A nanobody against a Bacillales tetratricopeptide repeat protein

A leucine ringed by glutamates sits on a helix of this target, a tetratricopeptide repeat protein from Bacillales. It presents a small nonpolar patch in acidic surroundings, and the binder facing it is a nanobody. All structures and binding effects described here are model predictions, and experiments might show something different.

Target sequence: MSVDQNLLGKVLEKEGKIDEAILLYEENVEKGFDGSFPYDRLSIIYRKQGKFADEIRILEKAISVFEKVNKQRPDRDPKLHQYKKRLEKAKKLME

Starting nanobody: QVQLVESGGGLVQPGRSLRLSCAASGYTISDKTVAWYRQAPGKQRELVASIFSSGLTRYADSVKGRFTISRDNGKNTVYLQMNSLKPEDTAVYYCNVGAGRYWGQGTQVTVSS

The predicted pose of the binder on its target:
């Protein structure tokens, strides 16, 4: 789990190697990375691919992680709100 | 020196099964994410299956329910069980560790009647 894996994932996306970028982001998500980047990127990628079940899984994990971060962290509440709104929309699209 | 050696490929009829192995030496893979990729002629390499350090697995939609990735840490080896093989599964299959850092040589899988 590292910031370096997120940066490599961004490079891989720019190079069109989307599956390899997904693998890096998924590893950070699985380990509970406490920043927004891998959750933001994966949810966008999965939405674009029409993989709504995967988008929902990522958003649910993001909510779980951000509920546990320090409440004084300035991005916590805005991101938590954003993820919850996106989750509800994704669930409607999958119906 | 890190080596990944894939084996188990071959020519099989549609509907049959193959089990691929990726044996690692010079590097312990029990706490690593390991992935299988495949590349068909004229196509880009694609991710097929991954097993994370936690044991969580993920699969491409095209192989879900047919392929199973697993690992045996005592043998420092990762497997890909491929059931109900289809002609579109024909490709060279590569084992990868370190998010593209270490690759095996590949093993050919050909599904043809």
């Amino acid at each position: 789990m590292s910031v370096d894996q997120n940066l490599l994932g961004k490079v891989l996306e720019k190079e069109g190697k989307i599956d390899e970028a997904i693998l890096l982001y998924e590893e950070n998500v699985e380990k509970g990375f406490d920043g927004s980047f891998p959750y933001d990127r994966l949810s966008i990628i999965y939405r674009k691919q029409g993989k709504f079940a995967d988008e929902i899984r990522i958003l649910e994990k993001a909510i779980s992680v951000f509920e546990k971060v320090n409440k004084q962290r300035p991005d916590r509440d805005p991101k938590l709100h954003q993820y919850k709104k996106r989750l509800e929309k994704a669930k409607k699209l999958m119906e | 020196q890190v080596q990944l050696v894939e084996s188990g490929g071959g020519l099989v009829q549609p509907g049959r099964s193959l089990r691929l192995s990726c044996a690692a030496s010079g590097y312990t893979i029990s706490d690593k994410t390991v992935a299988w990729y495949r590349q068909a002629p004229g196509k880009q390499r694609e991710l097929v299956a991954s097993i994370f350090s936690s044991g969580l697995t993920r699969y491409a939609d095209s192989v879900k329910g047919r392929f199973t990735i697993s690992r045996d840490n005592g043998k420092n080896t990762v497997y890909l069980q491929m059931n109900s093989l289809k002609p579109e599964d024909t490709a060279v299959y590569y084992c990868n560790v370190g998010a593209g850092r270490y690759w095996g040589q590949g093993t050919q899988v050909t599904v043809s009647s």

Numbering is sequential along each chain and follows no antibody scheme. At the start, the target's central leucine, Leu23, lies against the binder's Thr33 in CDR1 and Phe52 in CDR2. Also in CDR2, Ser54 and Leu56 meet target Glu30, and Arg58 pairs with target Glu26 and Asp54. Framework residues Tyr37 and Leu47 rest on target Glu20 and Asp19 respectively, while Ala99 in CDR3 touches target Leu24.

The first mutant combines p.Ser53Trp, p.Ser54Asp and p.Arg58Gln in CDR2, and it ranks worse than the starting design. No reliable pose emerges. The edits remove the arginine's salt bridges and put an acid where serine donates a hydrogen bond to target Glu30. Either could be costly, as could the bulky tryptophan, but their effects cannot be separated.

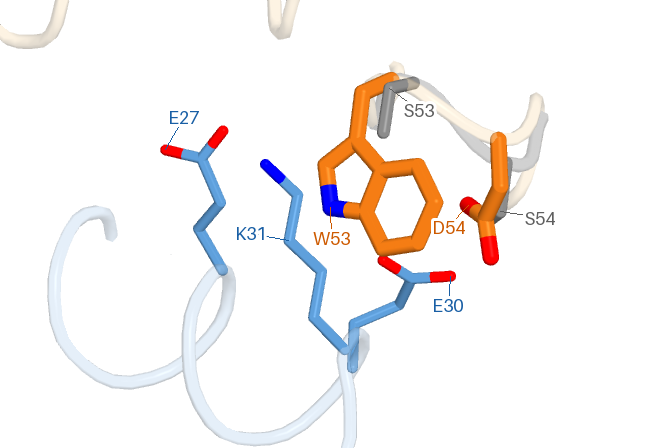
Edits p.Ser53Trp and p.Ser54Asp are laid onto the earlier pose beside target Glu27, Glu30 and Lys31, with old side chains gray, new ones orange and target residues blue. The close-ups each come from a single predicted structure, whose polar contacts are dashed; some don't hold up in repeat predictions, and the text doesn't count them.

On its own, p.Ser54Tyr scores below the starting design. The serine both touches and hydrogen bonds to target Glu30, whereas the tyrosine mutant cannot be placed with confidence. Tyrosine keeps a hydroxyl, but probably holds it too far from the backbone to serve the same partner.

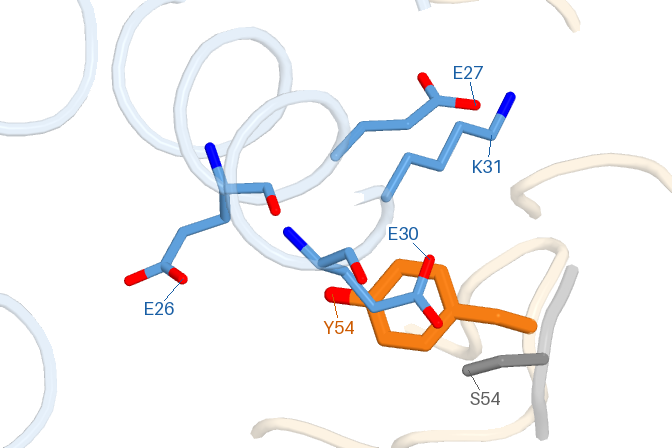
Edit p.Ser54Tyr is laid onto the earlier pose near target Glu26, Glu27, Glu30 and Lys31.

With p.Phe52Arg, the nanobody is predicted to bind more weakly. The original ring covers target Leu23, Glu26 and Glu30, and the mutant's pose is uncertain. A positive charge might seem suited to the glutamates, but it apparently cannot replace nonpolar contact with the leucine.

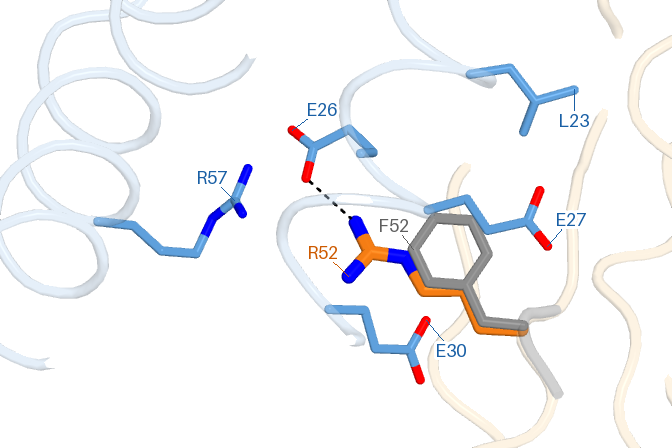
Edit p.Phe52Arg is shown with target Leu23, Glu26, Glu27, Glu30 and Arg57.

The edit p.Ser54Asn also ranks worse than the start, with no dependable pose. Asparagine can donate hydrogen bonds, so polarity alone seems insufficient beside target Glu30. The shorter reach of serine may be what fits.

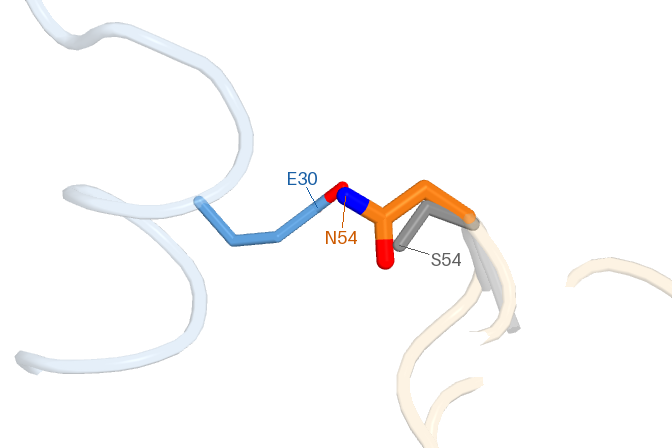
Edit p.Ser54Asn is laid onto the earlier pose beside target Glu30.

Pairing p.Ser53Arg in CDR2 with p.Gly98Ile in CDR3 gives a mutant that scores above the start. Glycine has no lasting target contact, but isoleucine settles against target Leu23. The arginine skims target Glu27, Glu30 and Lys31, where serine only grazes the lysine. Elsewhere, binder Ser54 adds a backbone hydrogen bond to target Glu30, while binder Ala99 leaves target Leu24. Nonpolar burial and complementary charge may both contribute, and both edits are carried forward.

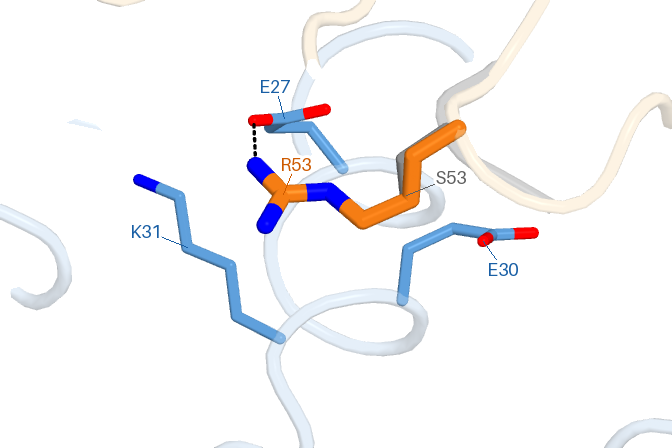
Edit p.Ser53Arg is shown near target Glu27, Glu30 and Lys31, with the old binder laid onto the new pose.

Together, p.Leu56Asp and p.Ile98Phe rank far worse than the best design so far. The new contacts cannot be assigned. Aspartate would bring negative charge to a position bordering target Glu26 and Glu30, and the rigid phenyl ring may not fit where isoleucine meets target Leu23.

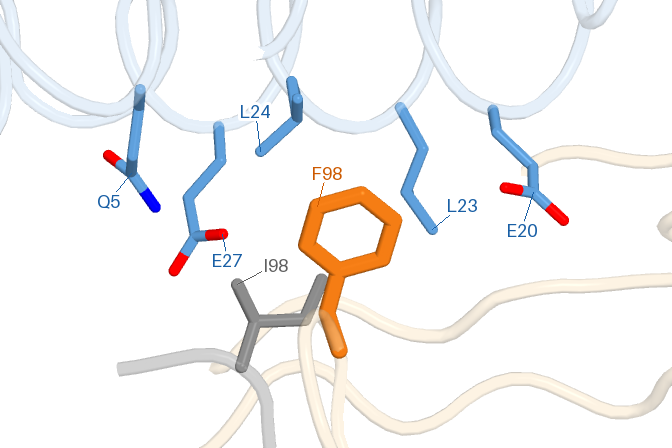
Edit p.Ile98Phe is shown with target Gln5, Glu20, Leu23, Leu24 and Glu27.

The p.Arg53Asn mutant is expected to be a weaker binder, and its pose is unresolved. The arginine's faint contacts do little to explain this. Its charge may attract target Glu27 and Glu30 even without a close pairing, which a neutral amide could not match.

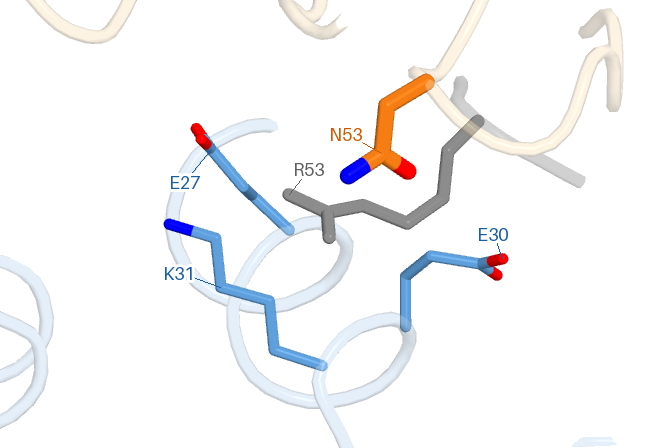
Edit p.Arg53Asn is shown with target Glu27, Glu30 and Lys31.

A mutant carrying p.Ser54Ala, p.Leu56Val and p.Arg101Asp scores far below the best design so far. It has no trustworthy pose. Alanine lacks the hydroxyl that bonds to target Glu30, and valine shortens a side chain already in marginal contact. Binder Arg101 in CDR3 has no steady partner, but reversing its charge could weaken attraction to the acidic site.

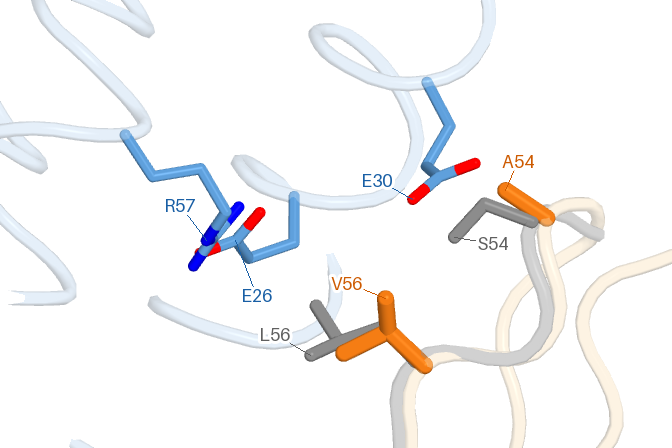
Edits p.Ser54Ala and p.Leu56Val are laid onto the earlier pose near target Glu26, Glu30 and Arg57.

The single edit p.Leu56Thr is predicted to stabilize the complex. Where leucine only brushes the target, threonine lies against target Glu30 and hydrogen bonds to it, suggesting that a short hydroxyl side chain suits this carboxylate. The pose shifts as well. Binder Arg53 gains hydrogen bonds to target Gln5 and Glu27, and binder Arg58 regains its salt bridge to target Glu26, although binder Ser54 loses its backbone bond. Threonine is kept.

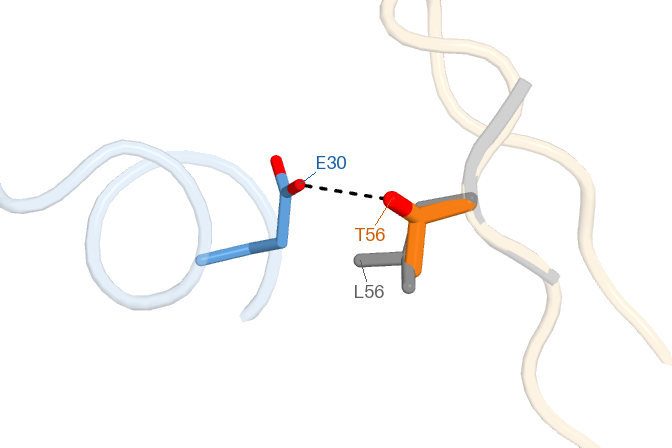
Edit p.Leu56Thr is shown beside target Glu30, with the old binder laid onto the new pose.

Next come p.Lys32Val and p.Thr33Ile in CDR1 with p.Phe52Leu in CDR2, and this mutant is predicted to bind more tightly. Binder position 32 has no steady contact before or after. Isoleucine gives up threonine's hydrogen bond to target Glu27 and its contact with target Leu23, resting against the glutamate instead. The new leucine still covers both of those residues but no longer reaches target Glu26 or Glu30. As the pose shifts, binder Tyr37 gains a hydrogen bond to target Glu20, and binder Arg101 loses a salt bridge it had acquired with target Glu15. A better overall fit is plausible, though no single edit can take the credit. All three are retained.

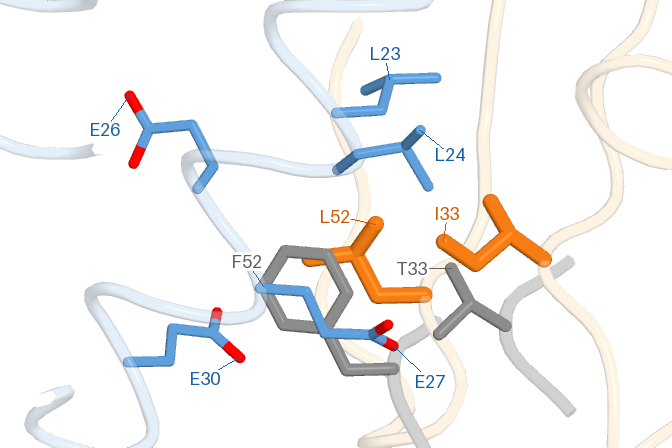
Edits p.Phe52Leu and p.Thr33Ile are shown with target Leu23, Leu24, Glu26, Glu27 and Glu30.

The combination of p.Arg53Ser, p.Thr56Ile and p.Ile98Gly is expected to give a much weaker binder. No convincing pose remains, but what is removed is clear. By now the arginine forms a salt bridge with target Glu27, the threonine bonds to target Glu30, and binder Ile98 spans target Glu20, Leu23 and Leu24.

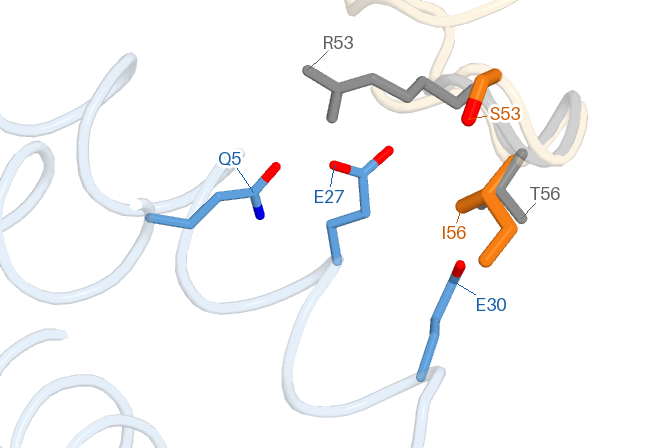
Edits p.Arg53Ser and p.Thr56Ile are laid onto the earlier pose near target Gln5, Glu27 and Glu30.

Taken alone, p.Thr56Ile ranks far worse than the best design so far. Isoleucine branches like threonine and still touches target Glu30, but its side chain cannot hydrogen bond. Nearby, binder Ser54 loses its own bond to that glutamate. The threonine hydroxyl therefore seems to matter both directly and by holding the loop in position.

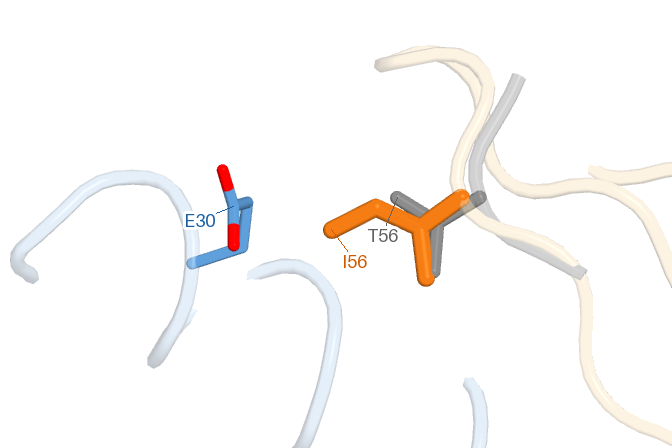
Edit p.Thr56Ile is shown beside target Glu30.

In CDR3, p.Ile98His is predicted to destabilize the complex greatly. Isoleucine lies across target Glu20, Leu23 and Leu24, while the histidine mutant finds no well-defined pose. A flat, polar ring is probably a poor substitute for a branched hydrocarbon against these leucines.

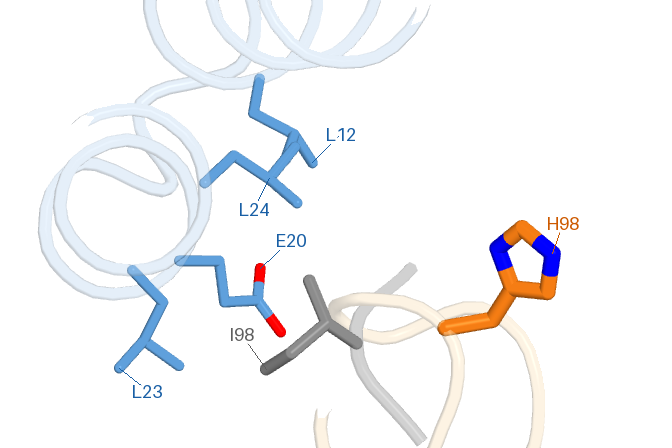
Edit p.Ile98His is shown with target Leu12, Glu20, Leu23 and Leu24.

The p.Ser54Gly mutant scores below the best design so far. The hydrogen bond to target Glu30 disappears, leaving only a glancing contact with target Glu27. Read alongside the tyrosine and asparagine mutants, this suggests that the position needs small size and a hydroxyl together.

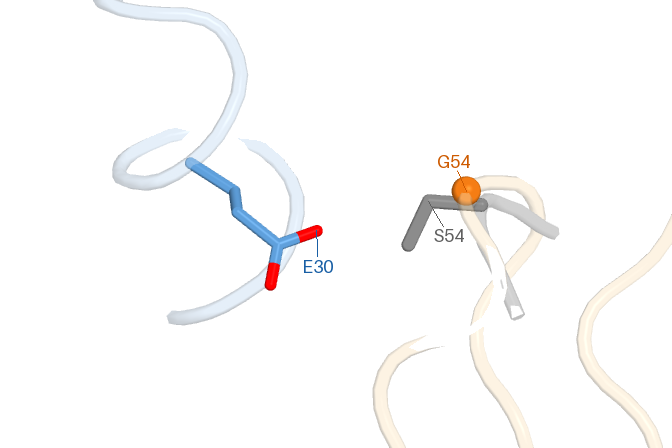
Edit p.Ser54Gly is shown beside target Glu30.

The same substitution earlier in CDR2, p.Ser50Gly, ranks better and is carried forward. Serine presses on target Leu23, whereas glycine hardly reaches it. Other binder residues gain contacts: Ile33 meets target Leu23, Leu52 meets target Glu26, and Arg58 forms a salt bridge with target Asp54. Removing a polar group from beside the leucine may let the surrounding surfaces close together.

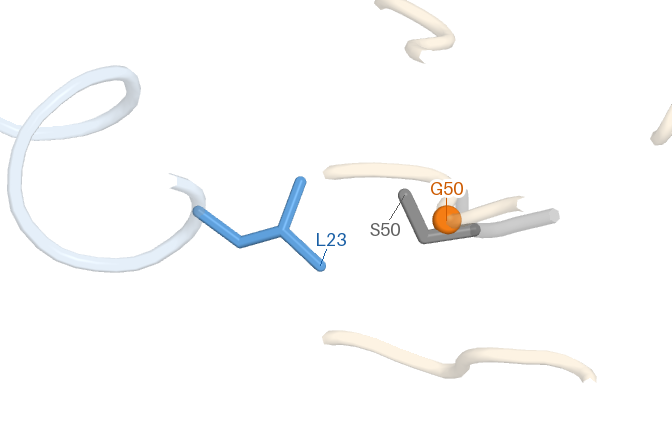
Edit p.Ser50Gly is shown beside target Leu23.

With p.Ala35Gln in CDR1, binding is predicted to be much weaker. Alanine just grazes target Leu23, and glutamine makes only slight contact with it and with target Glu20. Meanwhile, binder Ile33 comes off that leucine and binder Leu47 comes off that glutamate. The longer side chain may act as a wedge.

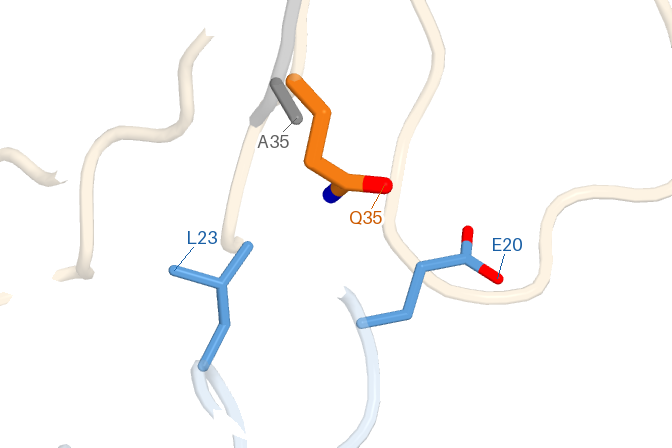
Edit p.Ala35Gln is shown with target Glu20 and Leu23.

Combining p.Ser54Asp with p.Ile98Thr yields a mutant that scores far below the best design so far. Its placement is uncertain. Aspartate would face target Glu30 with a like charge in place of a hydrogen bond, and threonine would offer less nonpolar surface to target Leu23 and Leu24. Either or both could account for the drop.

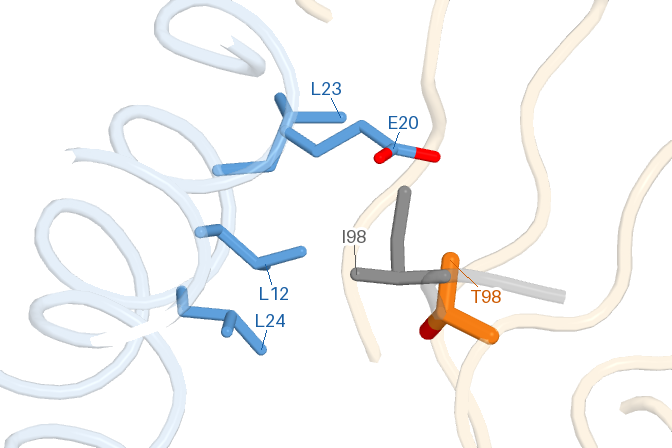
Edit p.Ile98Thr is laid onto the earlier pose near target Leu12, Glu20, Leu23 and Leu24.

Repeated in the present background, p.Arg53Asn again ranks worse. Asparagine preserves the packing and backbone hydrogen bond with target Glu27 and makes a further hydrogen bond to it, while binder Ile33 gains contact with target Leu24. However, the salt bridge to that glutamate and the bond to target Gln5 are lost. Arginine's charge and reach appear to outweigh these gains.

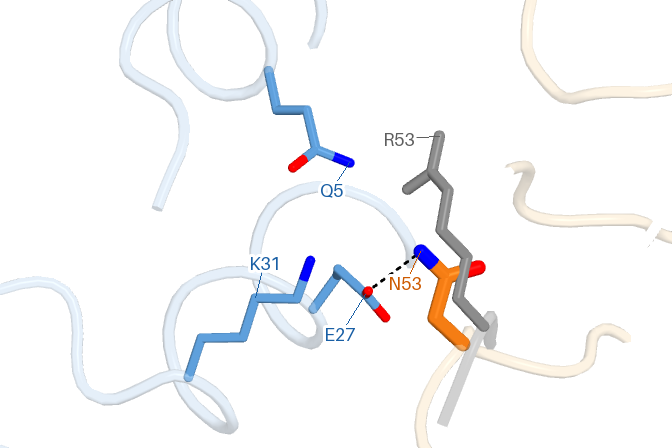
Edit p.Arg53Asn is shown with target Gln5, Glu27 and Lys31.

The best design overall carries p.Lys32Val, p.Thr33Ile, p.Ser50Gly, p.Phe52Leu, p.Ser53Arg, p.Leu56Thr and p.Gly98Ile. It ranks far better than the start, and its interface is predicted with confidence.

Final nanobody: QVQLVESGGGLVQPGRSLRLSCAASGYTISDVIVAWYRQAPGKQRELVAGILRSGTTRYADSVKGRFTISRDNGKNTVYLQMNSLKPEDTAVYYCNVIAGRYWGQGTQVTVSS

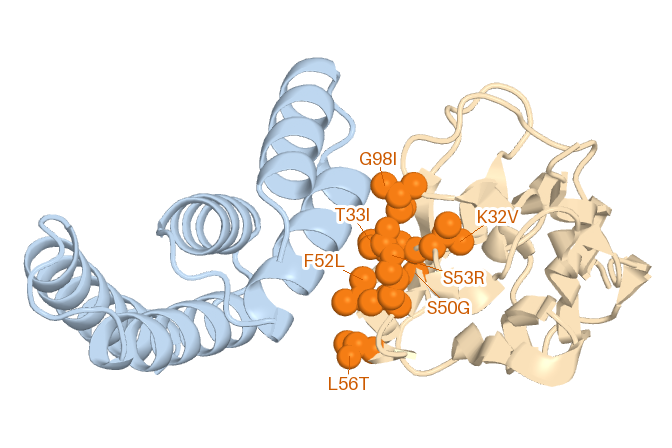
The whole final complex shows the target in pale blue and the binder in pale orange, with side chains that differ from the start as orange spheres.

The predictions favor a binder that gives this target a nonpolar center and a polar rim. At the center, aliphatic side chains at binder positions 33, 52 and 98 enclose target Leu23, with Ile98 extending to target Leu24. Small residues, the binder's Gly50 and Ala35, seem to leave room for that fit. At the rim, the short hydroxyl side chains of binder Ser54 and Thr56 hold target Glu30. Binder Arg53 pairs with target Glu27, and binder Arg58, never edited alone, pairs with target Glu26 and Asp54. The unedited framework adds Tyr37 and Leu47 against target Glu20 and Asp19, and Asp61 opposite target Lys51.

The predictions disfavor arginine at binder position 52, histidine at 98, glutamine at 35, loss of the positive charge at 53, and replacement of the small hydroxyl residues at 54 and 56. Acidic side chains facing target Glu30 also look best avoided, although that evidence comes only from mutants with several edits.